# Mutating a nanobody against a bacterial thioredoxin family protein

The target is a bacterial protein of the thioredoxin family, possibly a single domain of it.

Target sequence: MSELSLNTLEELDEVLKQDKGVLLYFSTPQCNVCKVLRPKLMQLFEEHYPEIKRYYIDTTTAVELSAQHSVFTVPTILLFLDGKEFVRKSRNFSPAELISEIRRPWEIMHS

Starting nanobody: DVQLVESGGGLVQPGGSLRLSCAASESIVSKYKMAWYRQGPGEQRELVAVIFRSGSTSYADSVKGRFTISRDNAKNMVYLLMSNLRPEDTAVYYCNRSSRSPWGQGTQVTVSS

The two are predicted to dock like this:
Amino acid sequence: MSELSLNTLEELDEVLKQDKGVLLYFSTPQCNVCKVLRPKLMQLFEEHYPEIKRYYIDTTTAVELSAQHSVFTVPTILLFLDGKEFVRKSRNFSPAELISEIRRPWEIMHS
Amino acid sequence: DVQLVESGGGLVQPGGSLRLSCAASESIVSKYKMAWYRQGPGEQRELVAVIFRSGSTSYADSVKGRFTISRDNAKNMVYLLMSNLRPEDTAVYYCNRSSRSPWGQGTQVTVSS
Repeated sequence: MSELSLNTLEELDEVLKQDKGVLLYFSTPQCNVCKVLRPKLMQLFEEHYPEIKRYYIDTTTAVELSAQHSVFTVPTILLFLDGKEFVRKSRNFSPAELISEIRRPWEIMHS
Repeated sequence: DVQLVESGGGLVQPGGSLRLSCAASESIVSKYKMAWYRQGPGEQRELVAVIFRSGSTSYADSVKGRFTISRDNAKNMVYLLMSNLRPEDTAVYYCNRSSRSPWGQGTQVTVSS
């Protein structure tokens, strides 16, 4: 696992201001689905979008950060492009479809 | 143009310690979150540790409890104290505020018996 944890709104604000692409992975230690999905999703992002920074958020400890972004279920991902939320997926989503959905917006912003 | 100069790498035995340094050519260390990255042979750069403006830190699971990121704003320096080093920590280490900013040359760390 290469993702660093974020815990506070202030930390997230710094990340969003400094990095052009940010993926937030919301999970809990008790979420078995999250544990299975996490390595699959992270491998795909490393392969297809290595410049998008990936962070892990434990919703049981980062309570304010999670609530302020309306994350009430896990797994949830939020993708930010240029500091703005662009994609939000919860519970049952296809990692492969997510990778495909991001391609065009990322290429446009990256050019 | 901000220039970043990493130093302090070397050859060390497993279980050993090293302290890496990063000098920035401009006063950026107090103004931005700063991070250490590493790149092993044939691998992508991976984020290892971050220090936020508040002073809070976050680490990759593979280095928690062994590595400590810190900074000295007056000297415009960022540090990485590495202890209990393992062969898998072998890499070129880089500091940066963002992966999109120009990279320095890095400093080689080799952990071998």

The site spans the target's N-terminal loop (M1 to L6), a helix bearing E11, E14, V15 and Q18, the following loop (D19, K20), and nearby P50, K53 and Y55. Both chains are numbered sequentially, without an antibody numbering scheme.

Every structure and binding verdict here is computed, not measured. Each variant is made from and compared with the template, the best design so far. Mutated positions always belong to the binder.

## Y32H and S56Y

Y32 in CDR1 rests against target Q18, and S56 in CDR2 hydrogen-bonds to target E11. Is predicted binding diminished in the Y32H/S56Y variant?

Prediction: Yes, greatly, and no reliable pose emerges. Tyrosine may be too long to replace serine's short hydrogen bond, though the histidine could also contribute.

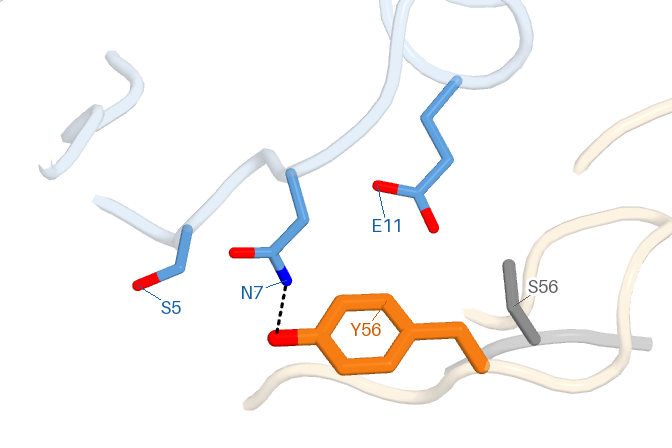
S56Y near target S5, N7 and E11, with the old side chain gray, the new one orange and target residues blue. Throughout, dashed lines are the polar contacts of just the one model drawn; the text follows the consensus of the predictions, so the two can differ.

## S54Y and S99R

S54 in CDR2 grazes target E14, while S99 in CDR3 grazes target D19 and K53. How would S54Y with S99R change engagement?

Prediction: It weakens engagement sharply, leaving the pose uncertain. Both mutations add bulk, and arginine may be repelled by target K53.

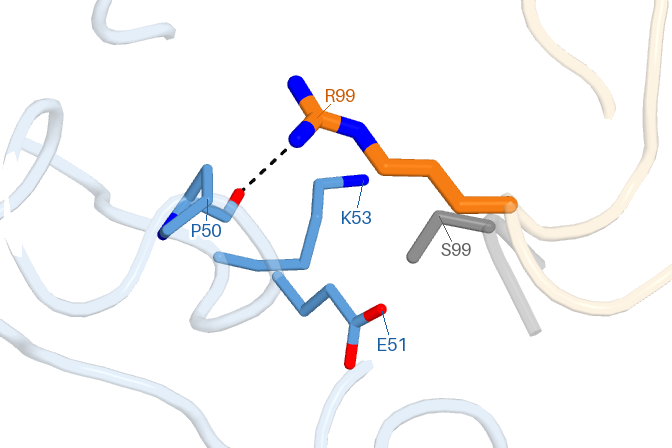
S99R near target P50, E51 and K53.

## F52Y and S99P

F52 in CDR2 packs against target L6, E11, E14 and V15, whereas S99 makes only glancing contact. How would F52Y with S99P change the interaction?

Prediction: It would weaken it severely, with no dependable pose. The added hydroxyl may suit the partly hydrophobic patch poorly, or proline may distort CDR3.

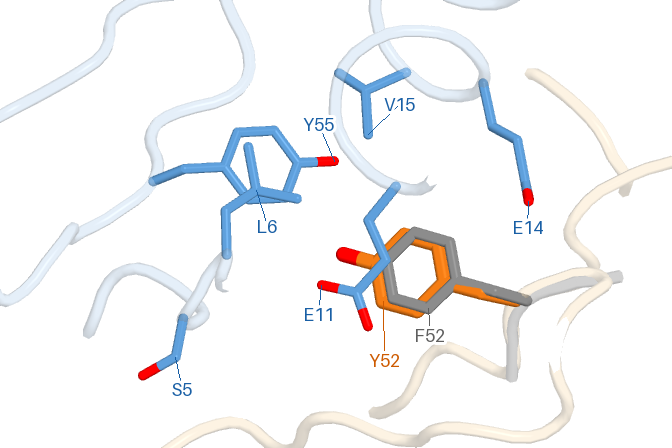
F52Y among target L6, E11, E14 and V15.

## R53K and S56G

R53 in CDR2 lies against target E14 and hydrogen-bonds to it through the backbone. S56 bonds to target E11. Is predicted binding diminished in the R53K/S56G variant?

Prediction: Yes, greatly, and the binder cannot be placed with confidence. Lysine preserves the charge, so glycine's lack of a hydroxyl is a plausible cause, but neither mutation is isolated.

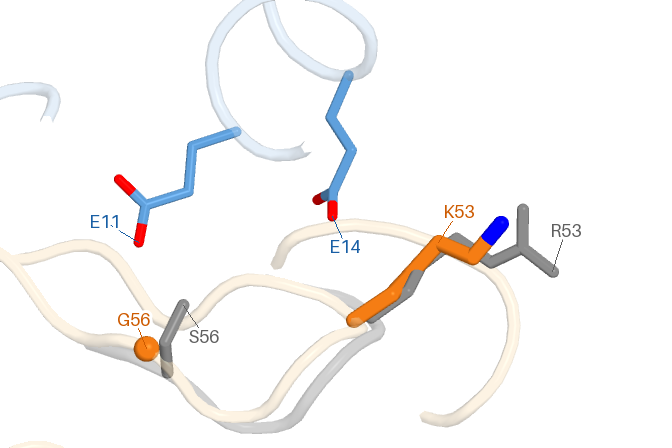
R53K and S56G with target E11 and E14.

## S98L

S98 in CDR3 hydrogen-bonds to the backbone of target Q18. How would S98L change engagement?

Prediction: It weakens engagement drastically, and no credible pose remains. Leucine probably crowds the end of the target helix.

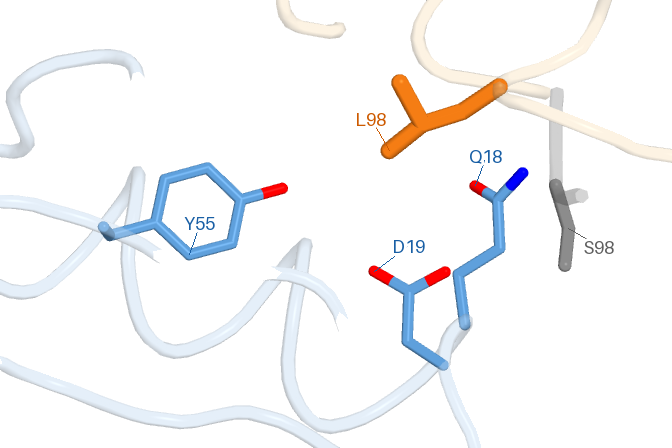
S98L with target Q18, D19 and Y55.

## K33S and V50M

K33 in CDR1 packs against target E14, V15 and Q18, bonds to Q18 through its backbone and forms a salt bridge with D19. V50 in CDR2 touches target L4. How would K33S with V50M change the interaction?

Prediction: It likely wouldn't change it. S33 gives up the salt bridge and packing but keeps the backbone bond and adds a hydrogen bond to target E14. M50 reaches target V15 as well as L4. Binder L47 loses target Y55, and S98 loses its bond to target Q18. Gains and losses may cancel, and the template stays.

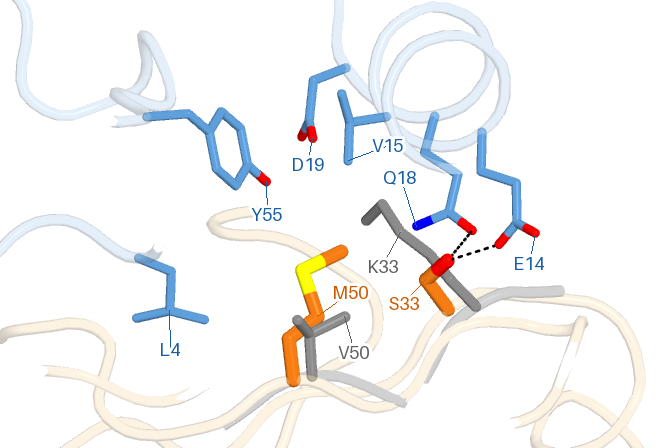
K33S and V50M with target L4, E14, V15, Q18 and D19.

## F52I and S54N

F52 covers target L6, E11, E14 and V15, and S54 just brushes E14. Is predicted binding diminished in the F52I/S54N variant?

Prediction: Yes, severely, with no trustworthy pose. Isoleucine is hydrophobic but may lack the ring's reach across this patch. Asparagine's share is unknown.

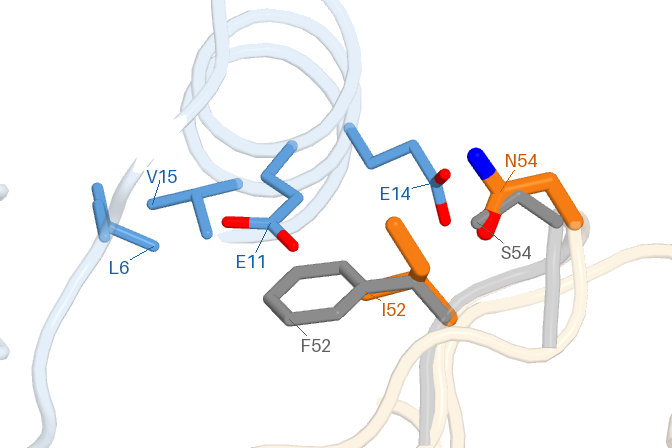
F52I and S54N laid onto the template's pose, with target L6, E11, E14 and V15.

## V50I and S58G

V50 and S58, both in CDR2, contact target L4, and S58 also hydrogen-bonds to the backbone of target S5. How would V50I with S58G change engagement?

Prediction: It weakens engagement greatly, and the pose becomes unreliable. Since the longer methionine was tolerated at 50, albeit alongside K33S, losing serine's hydroxyl seems the likelier cause.

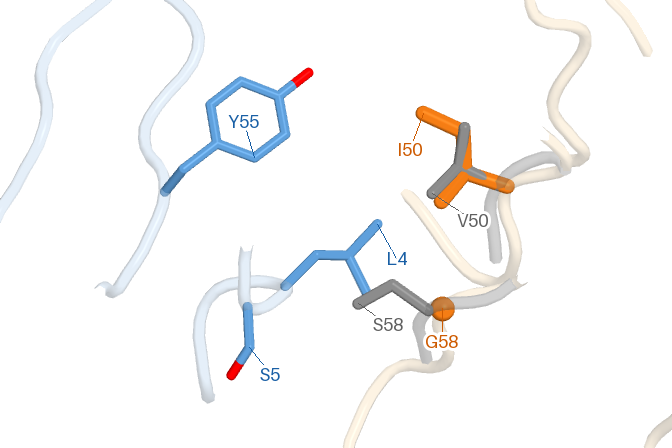
V50I and S58G with target L4, S5 and Y55.

## R97P

R97 in CDR3 makes a backbone hydrogen bond to target Q18. How would R97P change the interaction?

Prediction: It would strengthen it greatly. P97 keeps that bond, and binder S99 gains hydrogen bonds to target D19 and the K20 backbone. Proline restricts backbone rotation and probably holds CDR3 in a shape that fits this target loop. This variant becomes the template.

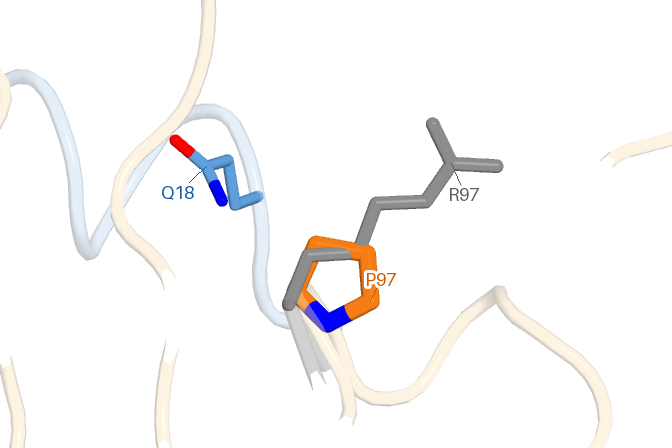
R97P beside target Q18.

## R53T and S99D

R53 packs on target E14 and bonds to it through the backbone, while S99 now bonds to target D19 and K20. Is predicted binding diminished in the R53T/S99D variant?

Prediction: No, it is enhanced. T53 keeps its contacts and adds a side-chain hydrogen bond to target E14. D99 forms a salt bridge with target K53, packs on K20 and retains the bond to its backbone, but loses the bond to D19, whose like charge is close. Binder R100 gains a bond to the target Q18 backbone. The new polar pairings apparently outweigh the repulsion, and both mutations enter the template.

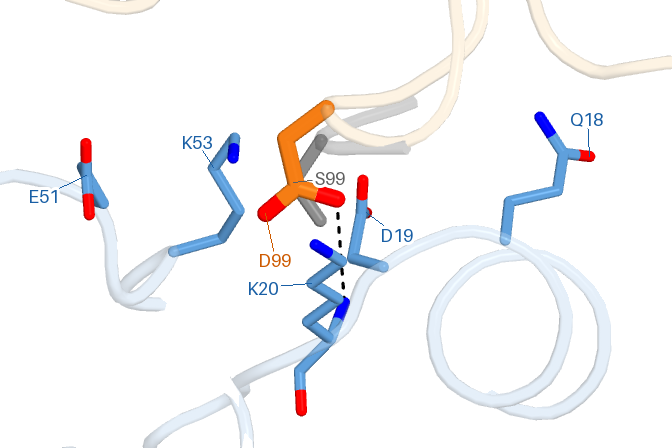
S99D with target D19, K20 and K53.

## T53K and S58N

T53 hydrogen-bonds to target E14, and S58 contacts target L4 and the S5 backbone. How would T53K with S58N change engagement?

Prediction: It weakens engagement sharply, and no convincing pose is found. Both mutations replace short hydroxyl side chains with longer ones that may not reproduce their bonds. Lysine's opposite charge to target E14 does not rescue the pair.

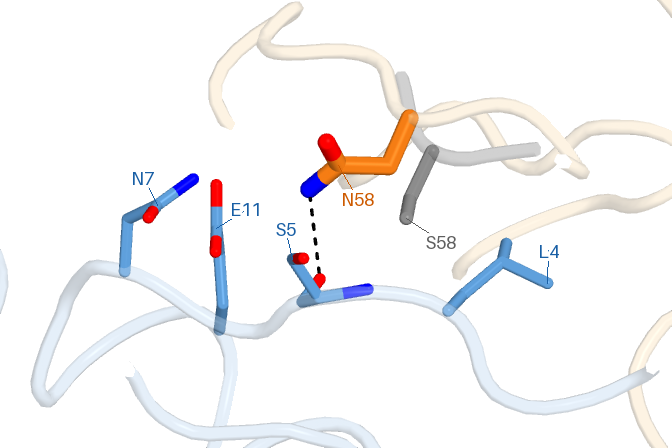
S58N with target L4, S5, N7 and E11.

## Y32F

Y32 lies against target Q18. How would Y32F change the interaction?

Prediction: It likely wouldn't change it. F32 makes the same contact, suggesting that the hydroxyl adds little. The template keeps tyrosine.

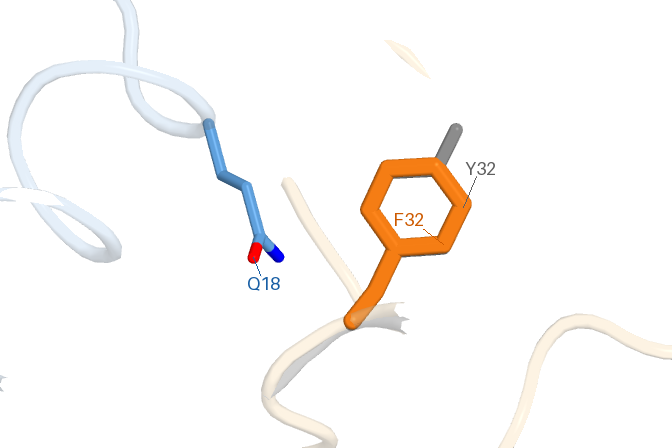
Y32F beside target Q18.

## Y32K and S98G

Y32 and S98 both pack against target Q18, and S98 also bonds to its backbone. Is predicted binding diminished in the Y32K/S98G variant?

Prediction: No, it is enhanced. K32 still packs on target Q18, while G98 only skims Q18 and D19. Binder D99 gains packing and a backbone bond with target D19, and R100 shifts its hydrogen bond from the target Q18 backbone to that of K17. Glycine may let CDR3 settle closer, though lysine's contribution cannot be separated. Both mutations join the template.

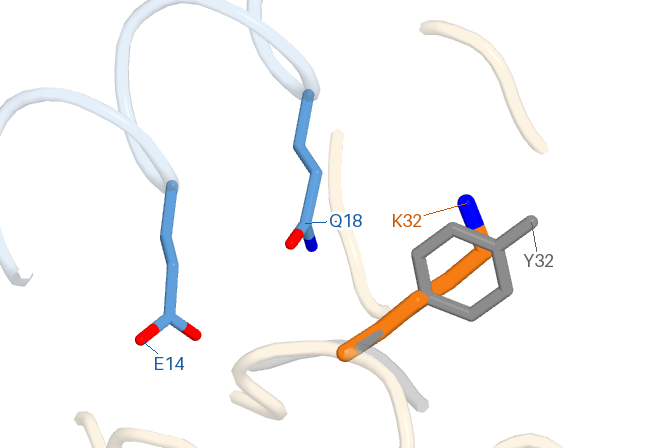
Y32K with target E14 and Q18.

## F52Y and P97L

F52 spans target L6, E11, E14 and V15, and P97 makes a backbone bond to target Q18. How would F52Y with P97L change engagement?

Prediction: It weakens engagement greatly. Neither new residue holds a lasting target contact. Binder K33 loses a backbone bond to target E14, and R100 its packing on target Q18. Leucine removes proline's constraint, and tyrosine at 52 again accompanies a large loss, so both are suspect.

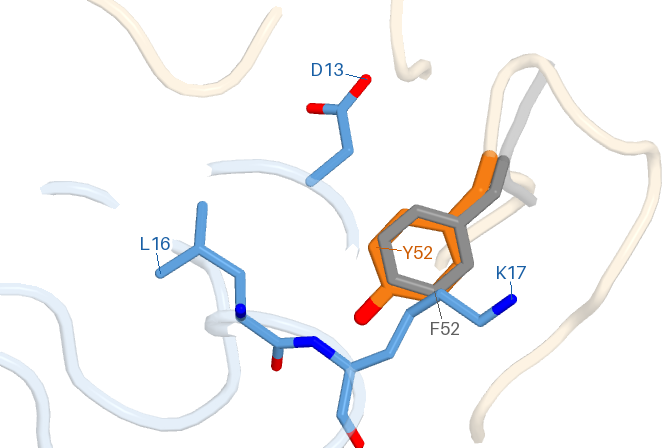
F52Y, with the template laid onto the variant's pose, near target D13, L16 and K17.

## Y59F and G98P

Y59 in CDR2 grazes target L4, and G98 grazes target Q18 and D19. How would Y59F with G98P change the interaction?

Prediction: It would weaken it severely. F59 remains peripheral. P98 packs on target Q18, but binder K32 and P97 lose their contacts with it, and framework Q44 leaves target P50. A second consecutive proline probably misshapes CDR3.

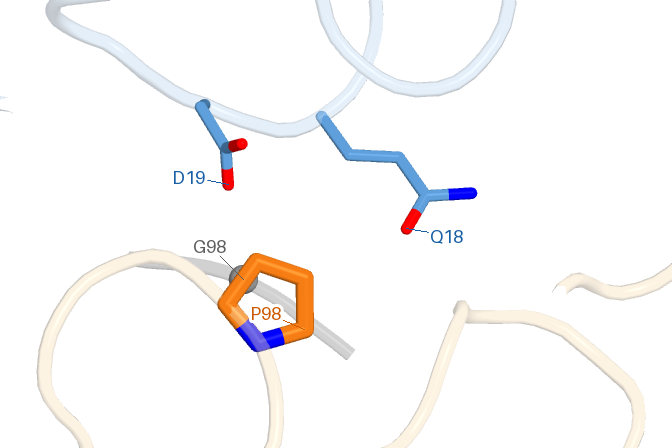
G98P with target Q18 and D19.

## S56N and G98D

S56 hydrogen-bonds to target E11, and G98 sits lightly by target Q18 and D19. Is predicted binding diminished in the S56N/G98D variant?

Prediction: Yes, it is diminished. N56 keeps the bond and D98 packs on target Q18. However, D99 loses its backbone bond to target D19, and R100 its contacts with target K17 and Q18. These losses point toward aspartate's bulk or charge disturbing CDR3.

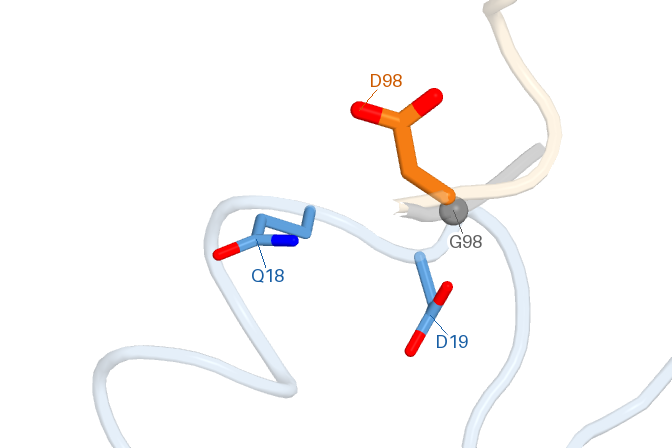
G98D with target Q18 and D19.

## Y59D

Y59 makes only marginal contact with target L4. How would Y59D change engagement?

Prediction: It leaves engagement essentially unchanged, and the template stays. D59 is equally marginal. This tolerance suggests that G98P drove the loss seen alongside Y59F.

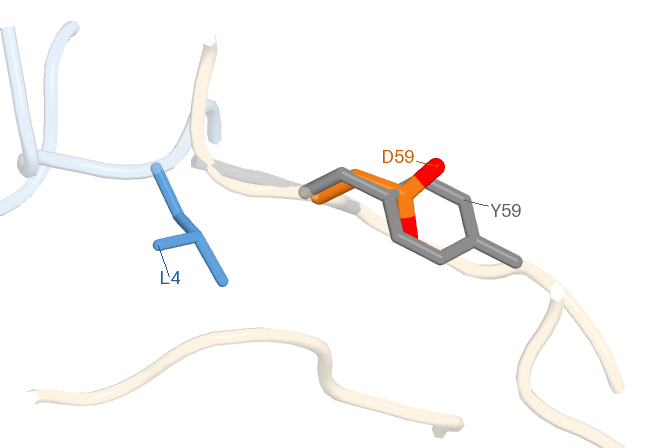
Y59D near target L4.

## S56Y and S58V

S56 bonds to target E11, while S58 packs on target L4 and bonds to the S5 backbone. How would S56Y with S58V change the interaction?

Prediction: It would weaken it drastically, leaving no reliable pose. Valine cannot supply serine's side-chain hydrogen bond, and tyrosine may again be too large at 56.

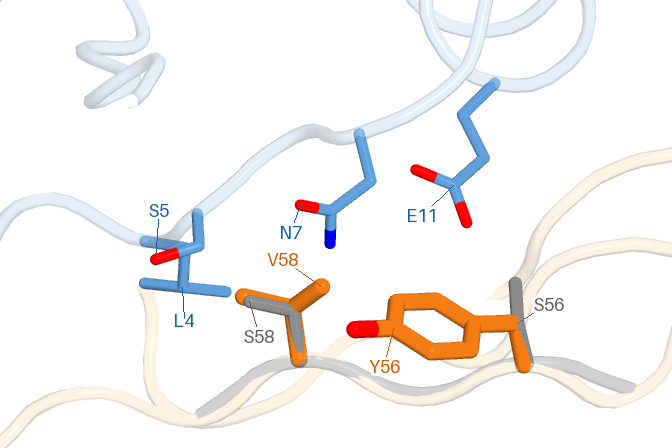
S56Y and S58V laid onto the template's pose, with target L4, S5, N7 and E11.

## V50A and S58Y

V50 and S58 both touch target L4, with S58 also bonded to the target S5 backbone. Is predicted binding diminished in the V50A/S58Y variant?

Prediction: Yes, greatly. A50 scarcely reaches target L4. Y58 packs on target L4, S5, N7 and E11 and hydrogen-bonds to N7 and E11, but lacks the S5 backbone bond. The added contacts apparently cannot replace that bond and valine's packing.

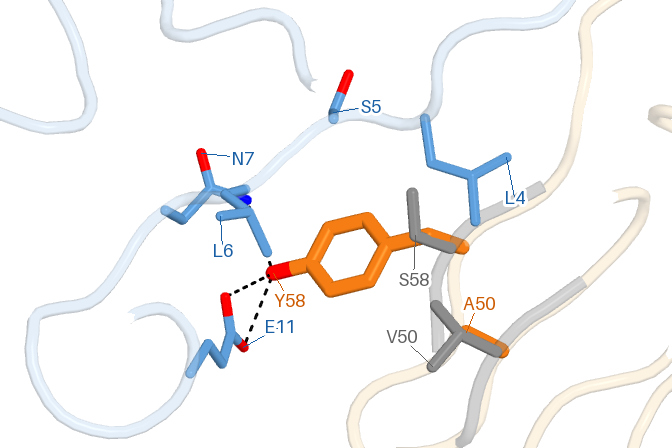
V50A and S58Y with target L4, S5, N7 and E11.

## What this target wants

The best design carries Y32K, R53T, R97P, S98G and S99D. Its modelled interface is confident, and its predicted binding is far better than that of the starting nanobody.

Final sequence: DVQLVESGGGLVQPGGSLRLSCAASESIVSKKKMAWYRQGPGEQRELVAVIFTSGSTSYADSVKGRFTISRDNAKNMVYLLMSNLRPEDTAVYYCNPGDRSPWGQGTQVTVSS

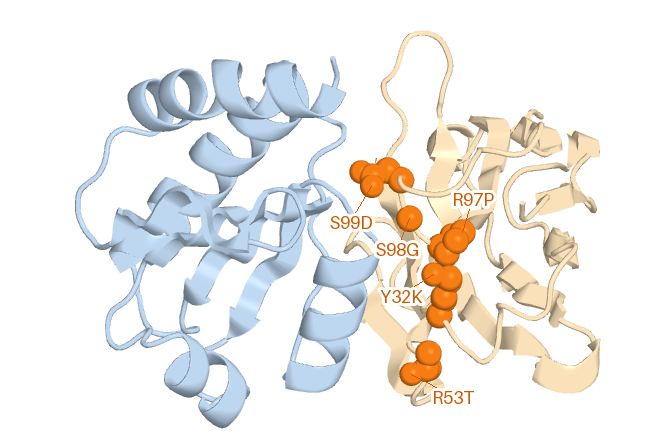
The final complex, with the target pale blue, the binder pale orange and side chains that differ from the start as orange spheres.

In CDR2, the predictions favor hydrophobic cover for target L4, L6 and V15, supplied by V50 and F52 with help from framework L47. Around these, they favor small hydroxyl residues: T53 for target E14, S56 for E11 and S58 for the S5 backbone.

In CDR3, they favor proline at 97, the only gain traced to a single mutation, then glycine at 98 and aspartate at 99 facing target K53. Binder R100 completes this side with a salt bridge to target D82. In CDR1, K32 and K33 contact target Q18, although both positions accept some alternatives, as does peripheral 59.

The predictions disfavor side chains larger than serine at 98, replacing F52, S56 or S58, lysine at 53 and alanine at 50. Apart from S98L, these warnings come from paired mutations, so individual blame remains an inference.